Scientist: The target is a fungal cyclin-like domain-containing protein, with this sequence: MTISTKPNNTQTKKVVYDPISLSEYSSDIYKYMKELEIKLLPDPNYVEHQQEVTWSARTILINWIAEVHWKFRMQPETLYLTVNIIDRFLSVKSIKLNKFQLLGLCSLLISAKYEETVVPSIKDLVYMVNNMYTNEEIIQAERCVLVLLGFDLGYPGPMNFLRRISKADGYDTKTRTLAKYLIEITLLDEHFINCPPSVIASAAVLLARKILFNDHNWVK

The starting design is a 91-residue minibinder: GMLPSEEELAKFGMTREEFLDVAFQKIREVIEEIAAEDDEDLTPKERFERVLEKLPEAAKNESEAEKRLRKFLQFEAEKRGLEELIEELER

Predicted complex (target, then binder):
Amino acid sequence: MTISTKPNNTQTKKVVYDPISLSEYSSDIYKYMKELEIKLLPDPNYVEHQQEVTWSARTILINWIAEVHWKFRMQPETLYLTVNIIDRFLSVKSIKLNKFQLLGLCSLLISAKYEETVVPSIKDLVYMVNNMYTNEEIIQAERCVLVLLGFDLGYPGPMNFLRRISKADGYDTKTRTLAKYLIEITLLDEHFINCPPSVIASAAVLLARKILFNDHNWVK
Amino acid sequence: GMLPSEEELAKFGMTREEFLDVAFQKIREVIEEIAAEDDEDLTPKERFERVLEKLPEAAKNESEAEKRLRKFLQFEAEKRGLEELIEELER
């Protein structure tokens, strides 16, 4: 149920068009999500503070996380939160590359505990890294990450916004499916780190519609 | 996975790197168009449609890389749609 309205005071600050706000009524949940998505954005330039972590290493890690995520049949929200946690951690803390996979693994565990009903055991996760890290190392890394982030895990990933757009756009399943994929691949590129998930979701839907309706036979 | 197979992309004349470069550029272009729209007199539906209308200009002047991307993404959307339907039927 939507019970909120657009802010009245933003007329002079409305520089960016936001298709998600197309409804005349926004829920208080939507307004809160819009506030959180800005608050929880990582530093888009964090590699400048890192001694060993590069953008190429990040891409490799995220591909691996996506593979683990798929193998454990996790929800999309878990993947987006995992990447947000990784990026936010790296925004404030430098790590050595031999701990990078540990950061990825514990971030996935944290995210699964937040989003999933069935959470992989630490033993299963240790197996996925060929026993490179002990159970105790994973537990301590999990604690370190949570403390560093202040336990602020309420990141509204792009799927939350995609669902709202899909509801407003009449539930075209082909468009939603392609938009989902376009959103997923943006995780691999550092230039999207500072982009609000609502904007990513909107751009993905618009591009998906363009791709699917660009051929002549799509016009209806 | 997240990344399309090199074998599938090769059928459309692309490498993985080319696919990502062109896809990310197209997504960034739409993000910039969203940022440029600021007409408050439009209803939400009219704003969405105006942004969508500005995008057809790319279709008229598509590069070869953009055409390959579009054809691949049309194929990928169909494949993923079928996978989702199968998963729903298995529940």

Where does it sit?

Colleague: On a mostly helical surface. Binder helix 2 covers target Ile185, Phe192 and Ala203, helix 3 meets Leu206, and helix 4 lies along Leu178, Tyr181 and Ile211. The binder's N-terminal loop reaches target Leu188. All structures and binding effects here are computed, not observed.

Scientist: What happens when the binder takes isoleucine 31 to alanine and arginine 47 to asparagine?

Colleague: The pair is predicted to be neutral. Ile31 packs against target Phe192, Cys195, Val199 and Ala203, whereas alanine loses Phe192 and only grazes the others. The contacts don't explain why that is tolerated. Position 47 has no stable target contact either way.

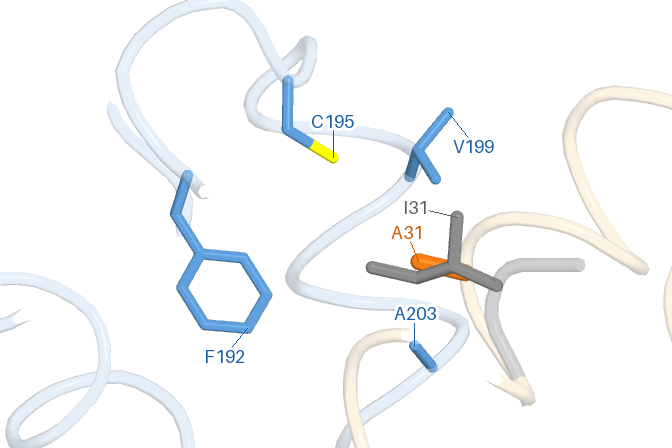
Isoleucine 31 to alanine near target Phe192, Cys195, Val199 and Ala203, with the old side chain gray, the new one orange and target residues blue. Throughout, dashed lines are the polar contacts of just the one model drawn; a bond that most other predictions lack is treated as absent in the text.

Scientist: And phenylalanine 24 to isoleucine, with arginine 47 to lysine?

Colleague: Binding is predicted to stay about level. Ile24 gives up target Ile185 but keeps Asp189 and Phe192, so a smaller hydrophobic side chain may suffice. Lys47 makes no lasting contact.

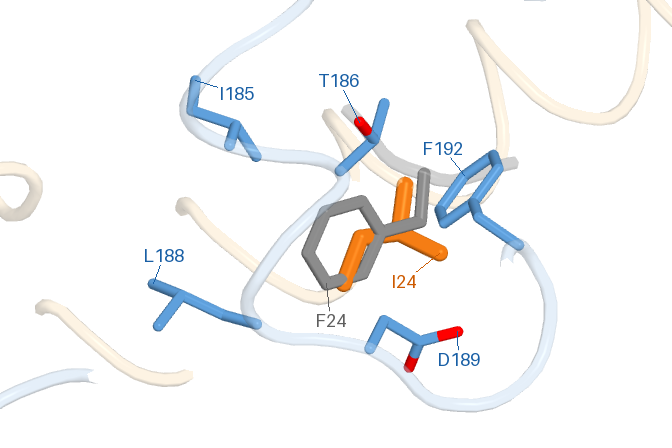
Phenylalanine 24 to isoleucine beside target Ile185, Asp189 and Phe192.

Scientist: What about glutamine 74 to isoleucine and glycine 81 to alanine?

Colleague: This candidate is predicted to be neutral. Gln74 hydrogen-bonds to the backbone of target Ile211. Isoleucine's side chain cannot, but rests against Ile211 and Asp215. Ala81, like the glycine, only brushes the target near Thr177.

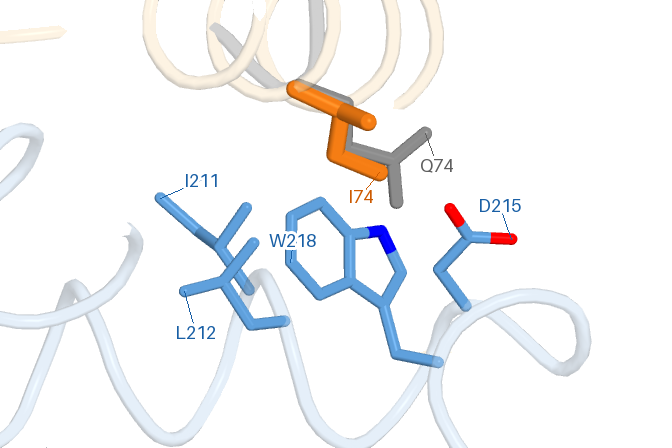
Glutamine 74 to isoleucine near target Ile211 and Asp215.

Scientist: Suppose we take glutamine 74 to glutamate, with alanine 35 to glutamate?

Colleague: Little change in binding is predicted. Glu74 also loses the hydrogen bond and merely skims target Ile211 and Leu212, suggesting that the bond is dispensable. Glu35 comes just within reach of target Val199.

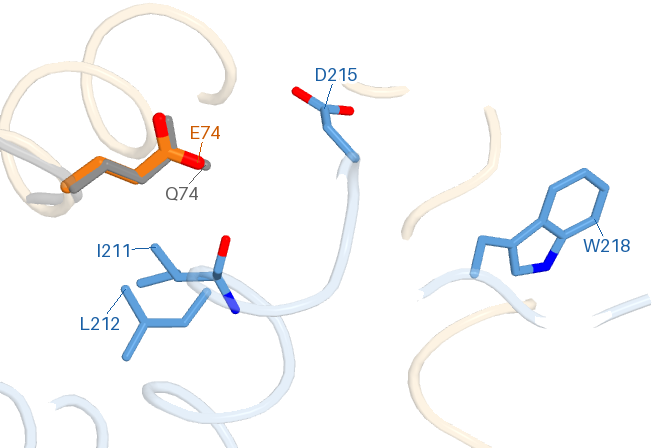
Glutamine 74 to glutamate near target Ile211 and Leu212.

Scientist: How do glutamate 40 to glutamine and leucine 73 to phenylalanine fare?

Colleague: They are predicted to diminish binding. Position 40 stays off the interface, and Phe73 meets the same target residues as leucine: Leu178, Tyr181, Leu182 and Ile211. The rigid, bulkier ring may fit that hydrophobic patch poorly, though neither mutation is isolated.

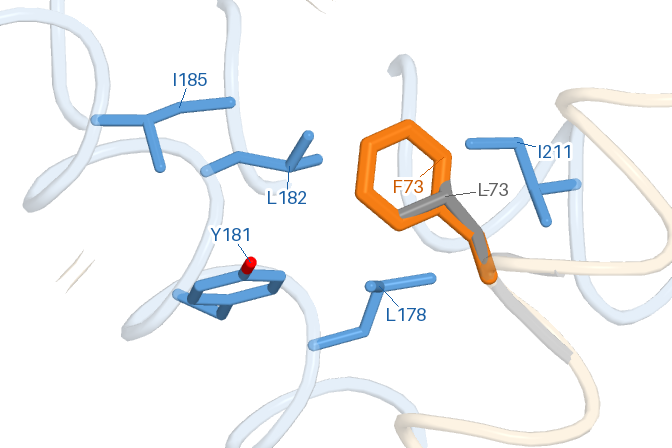
Leucine 73 to phenylalanine among target Leu178, Tyr181, Leu182 and Ile211.

Scientist: What of isoleucine 27 to asparagine and glutamate 37 to methionine?

Colleague: That is predicted to be strongly deleterious, and no reliable binding pose emerges. Ile27 normally sits against target Leu182, Thr186 and Phe192, while Glu37 has no regular partner. Burying a polar amide among largely nonpolar groups is costly, making Asn27 the likelier cause.

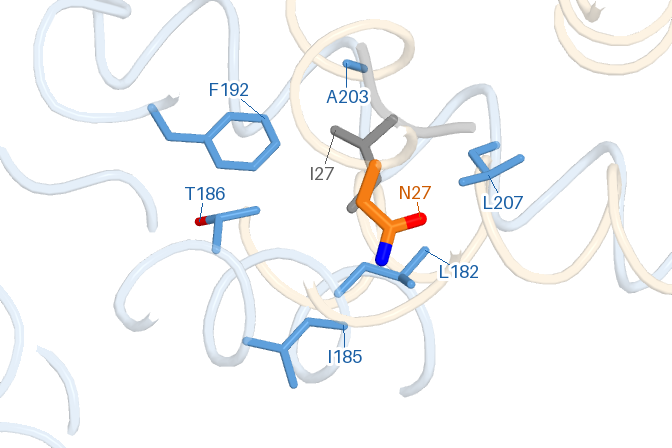
Isoleucine 27 to asparagine, laid onto the earlier design's pose, near target Leu182, Thr186 and Phe192.

Scientist: And leucine 3 to isoleucine, with arginine 47 to lysine?

Colleague: The predicted effect is neutral. Ile3 lets go of target Asn63 but retains the hydrophobic contact with Leu188, which may matter more. Lys47 again has no steady partner.

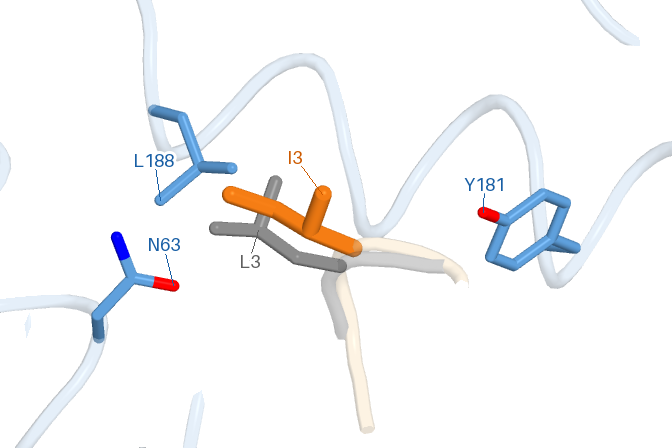
Leucine 3 to isoleucine near target Asn63 and Leu188.

Scientist: What follows from glutamate 37 to valine and glutamate 76 to methionine?

Colleague: Binding is predicted to be much the same, although the pose moves. Met76 lies against target Tyr181 as glutamate does, so that contact seems not to need a charge. Val37 stays clear of the target.

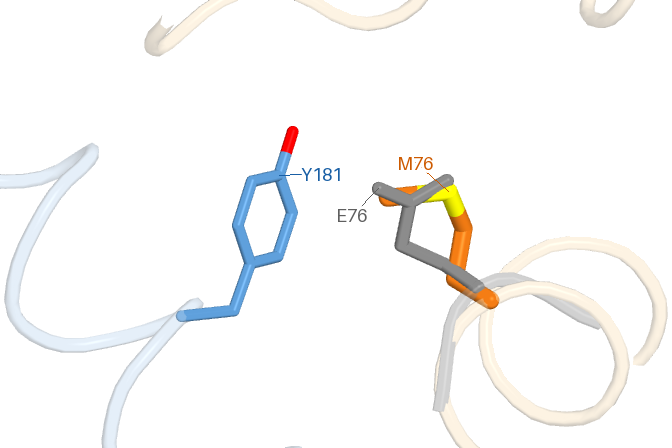
Glutamate 76 to methionine beside target Tyr181.

Scientist: How about lysine 71 to arginine and glutamate 84 to phenylalanine?

Colleague: These are predicted to be neutral, with a change of pose. Glu84 hydrogen-bonds to target Thr177 and forms a salt bridge with Lys180. Phe84 trades those for contact with Thr173, so the polar links appear replaceable. Position 71 engages nothing consistently.

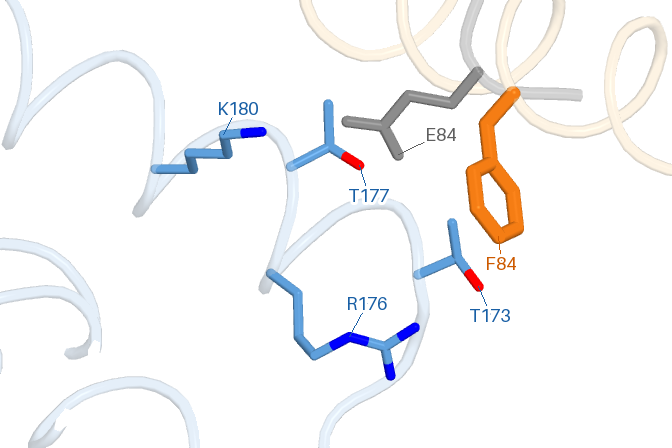
Glutamate 84 to phenylalanine near target Thr173, Thr177 and Lys180.

Scientist: And phenylalanine 24 to leucine, with isoleucine 31 to glutamine?

Colleague: The combination is predicted to be deleterious. Leu24 keeps target Ile185 and Asp189, and Gln31 keeps Cys195 and Val199, but both lose Phe192. The earlier neutral candidates at these positions each remove only one of those Phe192 contacts. Losing both, or placing an amide on this nonpolar surface, could explain the difference.

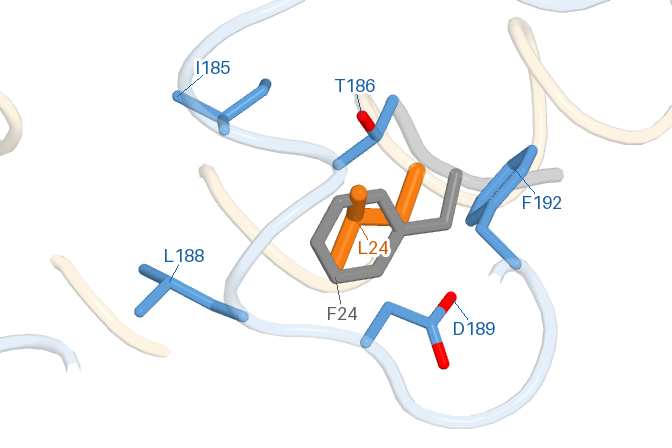
Phenylalanine 24 to leucine beside target Ile185, Asp189 and Phe192.

Scientist: What do phenylalanine 48 to methionine and glutamate 76 to methionine do?

Colleague: They are predicted to boost binding, and this candidate becomes the running best. Met48 keeps target Val205 and Leu206, leaves Arg209 and reaches Ile165 and Ser202, perhaps because a flexible chain follows the surface more closely. Met76 stays on Tyr181. Its earlier neutral showing points toward Met48, but it has a different companion mutation there.

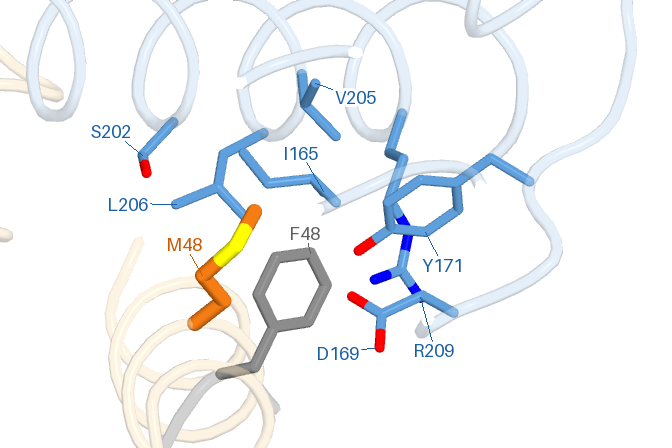
Phenylalanine 48 to methionine near target Ile165, Ser202, Val205, Leu206 and Arg209.

Scientist: Building on that, what about methionine 2 to isoleucine and proline 56 to phenylalanine?

Colleague: This pair is predicted to be beneficial, and both mutations join the running best. Ile2 keeps target Ala66, Leu187 and Leu188, and exchanges Ile62 and Leu79 for Glu184 and Ile185. Its backbone hydrogen bond switches from target Tyr181 to Asn63. Phe56 gives up proline's backbone hydrogen bond to target Lys210 but spreads across Lys210, Phe213, Asn214 and Trp218. That added aromatic packing plausibly helps, though either mutation could be responsible.

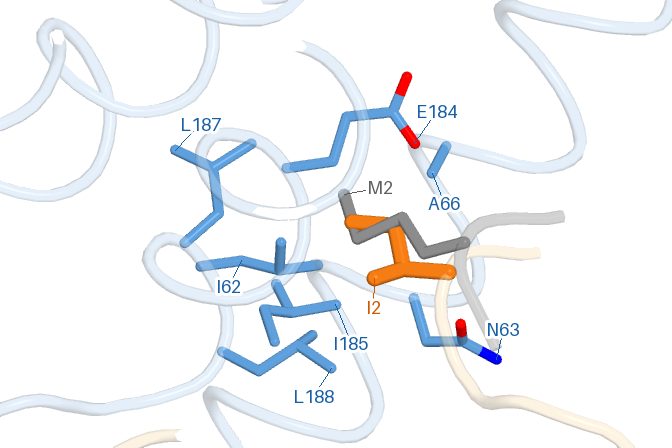
Methionine 2 to isoleucine among target Asn63, Ala66, Ile185, Leu187 and Leu188.

Scientist: And leucine 73 to arginine, with glutamate 78 to asparagine?

Colleague: They are predicted to diminish binding sharply, and the binder shifts. Arg73 abandons target Leu178, Tyr181 and Leu182, keeping Ile211 and reaching Asn214. Asn78 loses the salt bridge to target Lys174. Both losses may count, but the earlier phenylalanine result also suggests that this patch prefers leucine's size and nonpolar character.

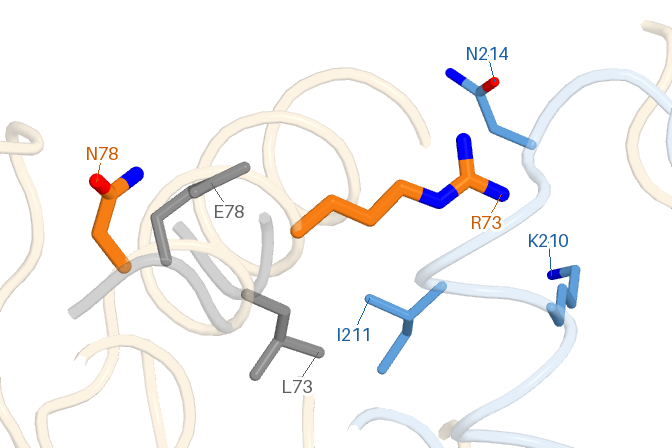
Leucine 73 to arginine and glutamate 78 to asparagine, with the old binder laid onto the new pose, near target Lys210, Ile211 and Asn214.

Scientist: What comes of leucine 3 to phenylalanine and glutamate 87 to alanine?

Colleague: No appreciable change in binding is predicted. Phe3 preserves the contacts with target Asn63 and Leu188 and adds Thr59, so this spot seems to accept varied hydrophobic shapes. Position 87 remains outside the interface.

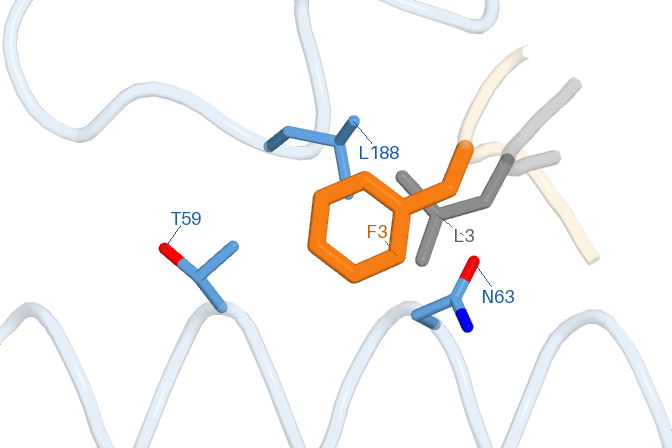
Leucine 3 to phenylalanine near target Thr59, Asn63 and Leu188.

Scientist: And methionine 48 to isoleucine, with arginine 70 to glutamine?

Colleague: Together they are predicted to be neutral. Met48, now resting on target Ser202 and Leu206, gives way to an isoleucine that hardly reaches Leu206. Gln70 loses target Asn214 but gains hydrogen bonds to Lys210 and the Ile211 backbone. The gain may offset the loss.

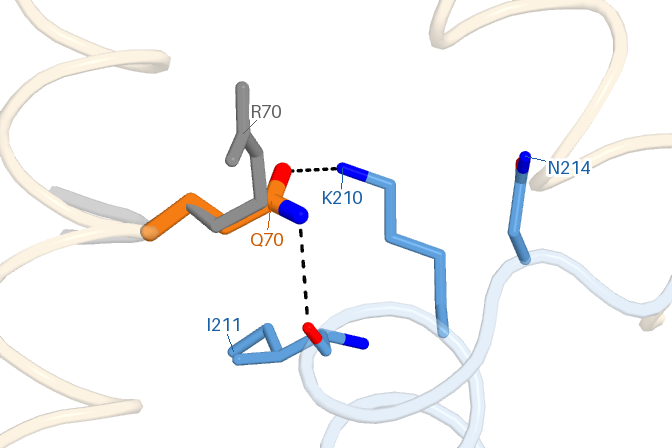
Arginine 70 to glutamine near target Lys210, Ile211 and Asn214.

Scientist: Which design is best overall?

Colleague: The one carrying Ile2, Met48, Phe56 and Met76. It is predicted to bind far better than the start, with a confidently modelled interface. Its sequence is: GILPSEEELAKFGMTREEFLDVAFQKIREVIEEIAAEDDEDLTPKERMERVLEKLFEAAKNESEAEKRLRKFLQFMAEKRGLEELIEELER

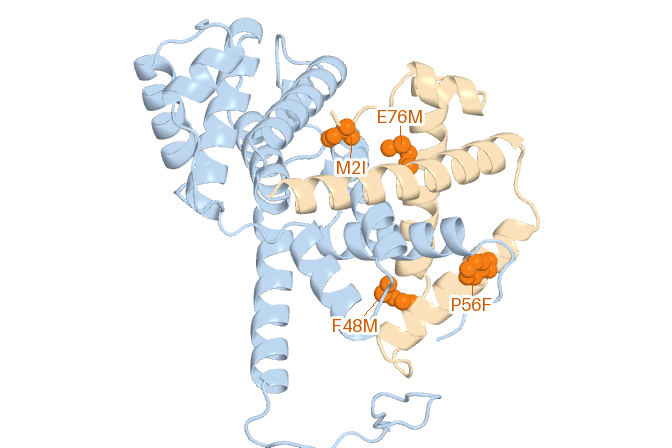
The final complex, with the target pale blue, the binder pale orange and side chains that differ from the start as orange spheres.

Scientist: So what does this target want from a binder?

Colleague: The predictions favor well-fitted hydrophobic side chains. That means binder Ile27 against target Thr186 and Phe192, Leu73 against Leu178, Tyr181 and Leu182, and nonpolar residues at 24 and 31 that keep Phe192 covered. They also favor Ile2 near target Leu188 together with Phe56 against Phe213 and Trp218, and Met48 on Leu206 together with Met76 on Tyr181.

Binder positions 3, 74 and 84 look tolerant, while the salt bridge from Glu78 may be worth keeping. Since the mutations come in pairs, individual assignments remain inferences. The predictions argue against polar residues at 27 or 73, a bulky ring at 73, and withdrawing both 24 and 31 from target Phe192.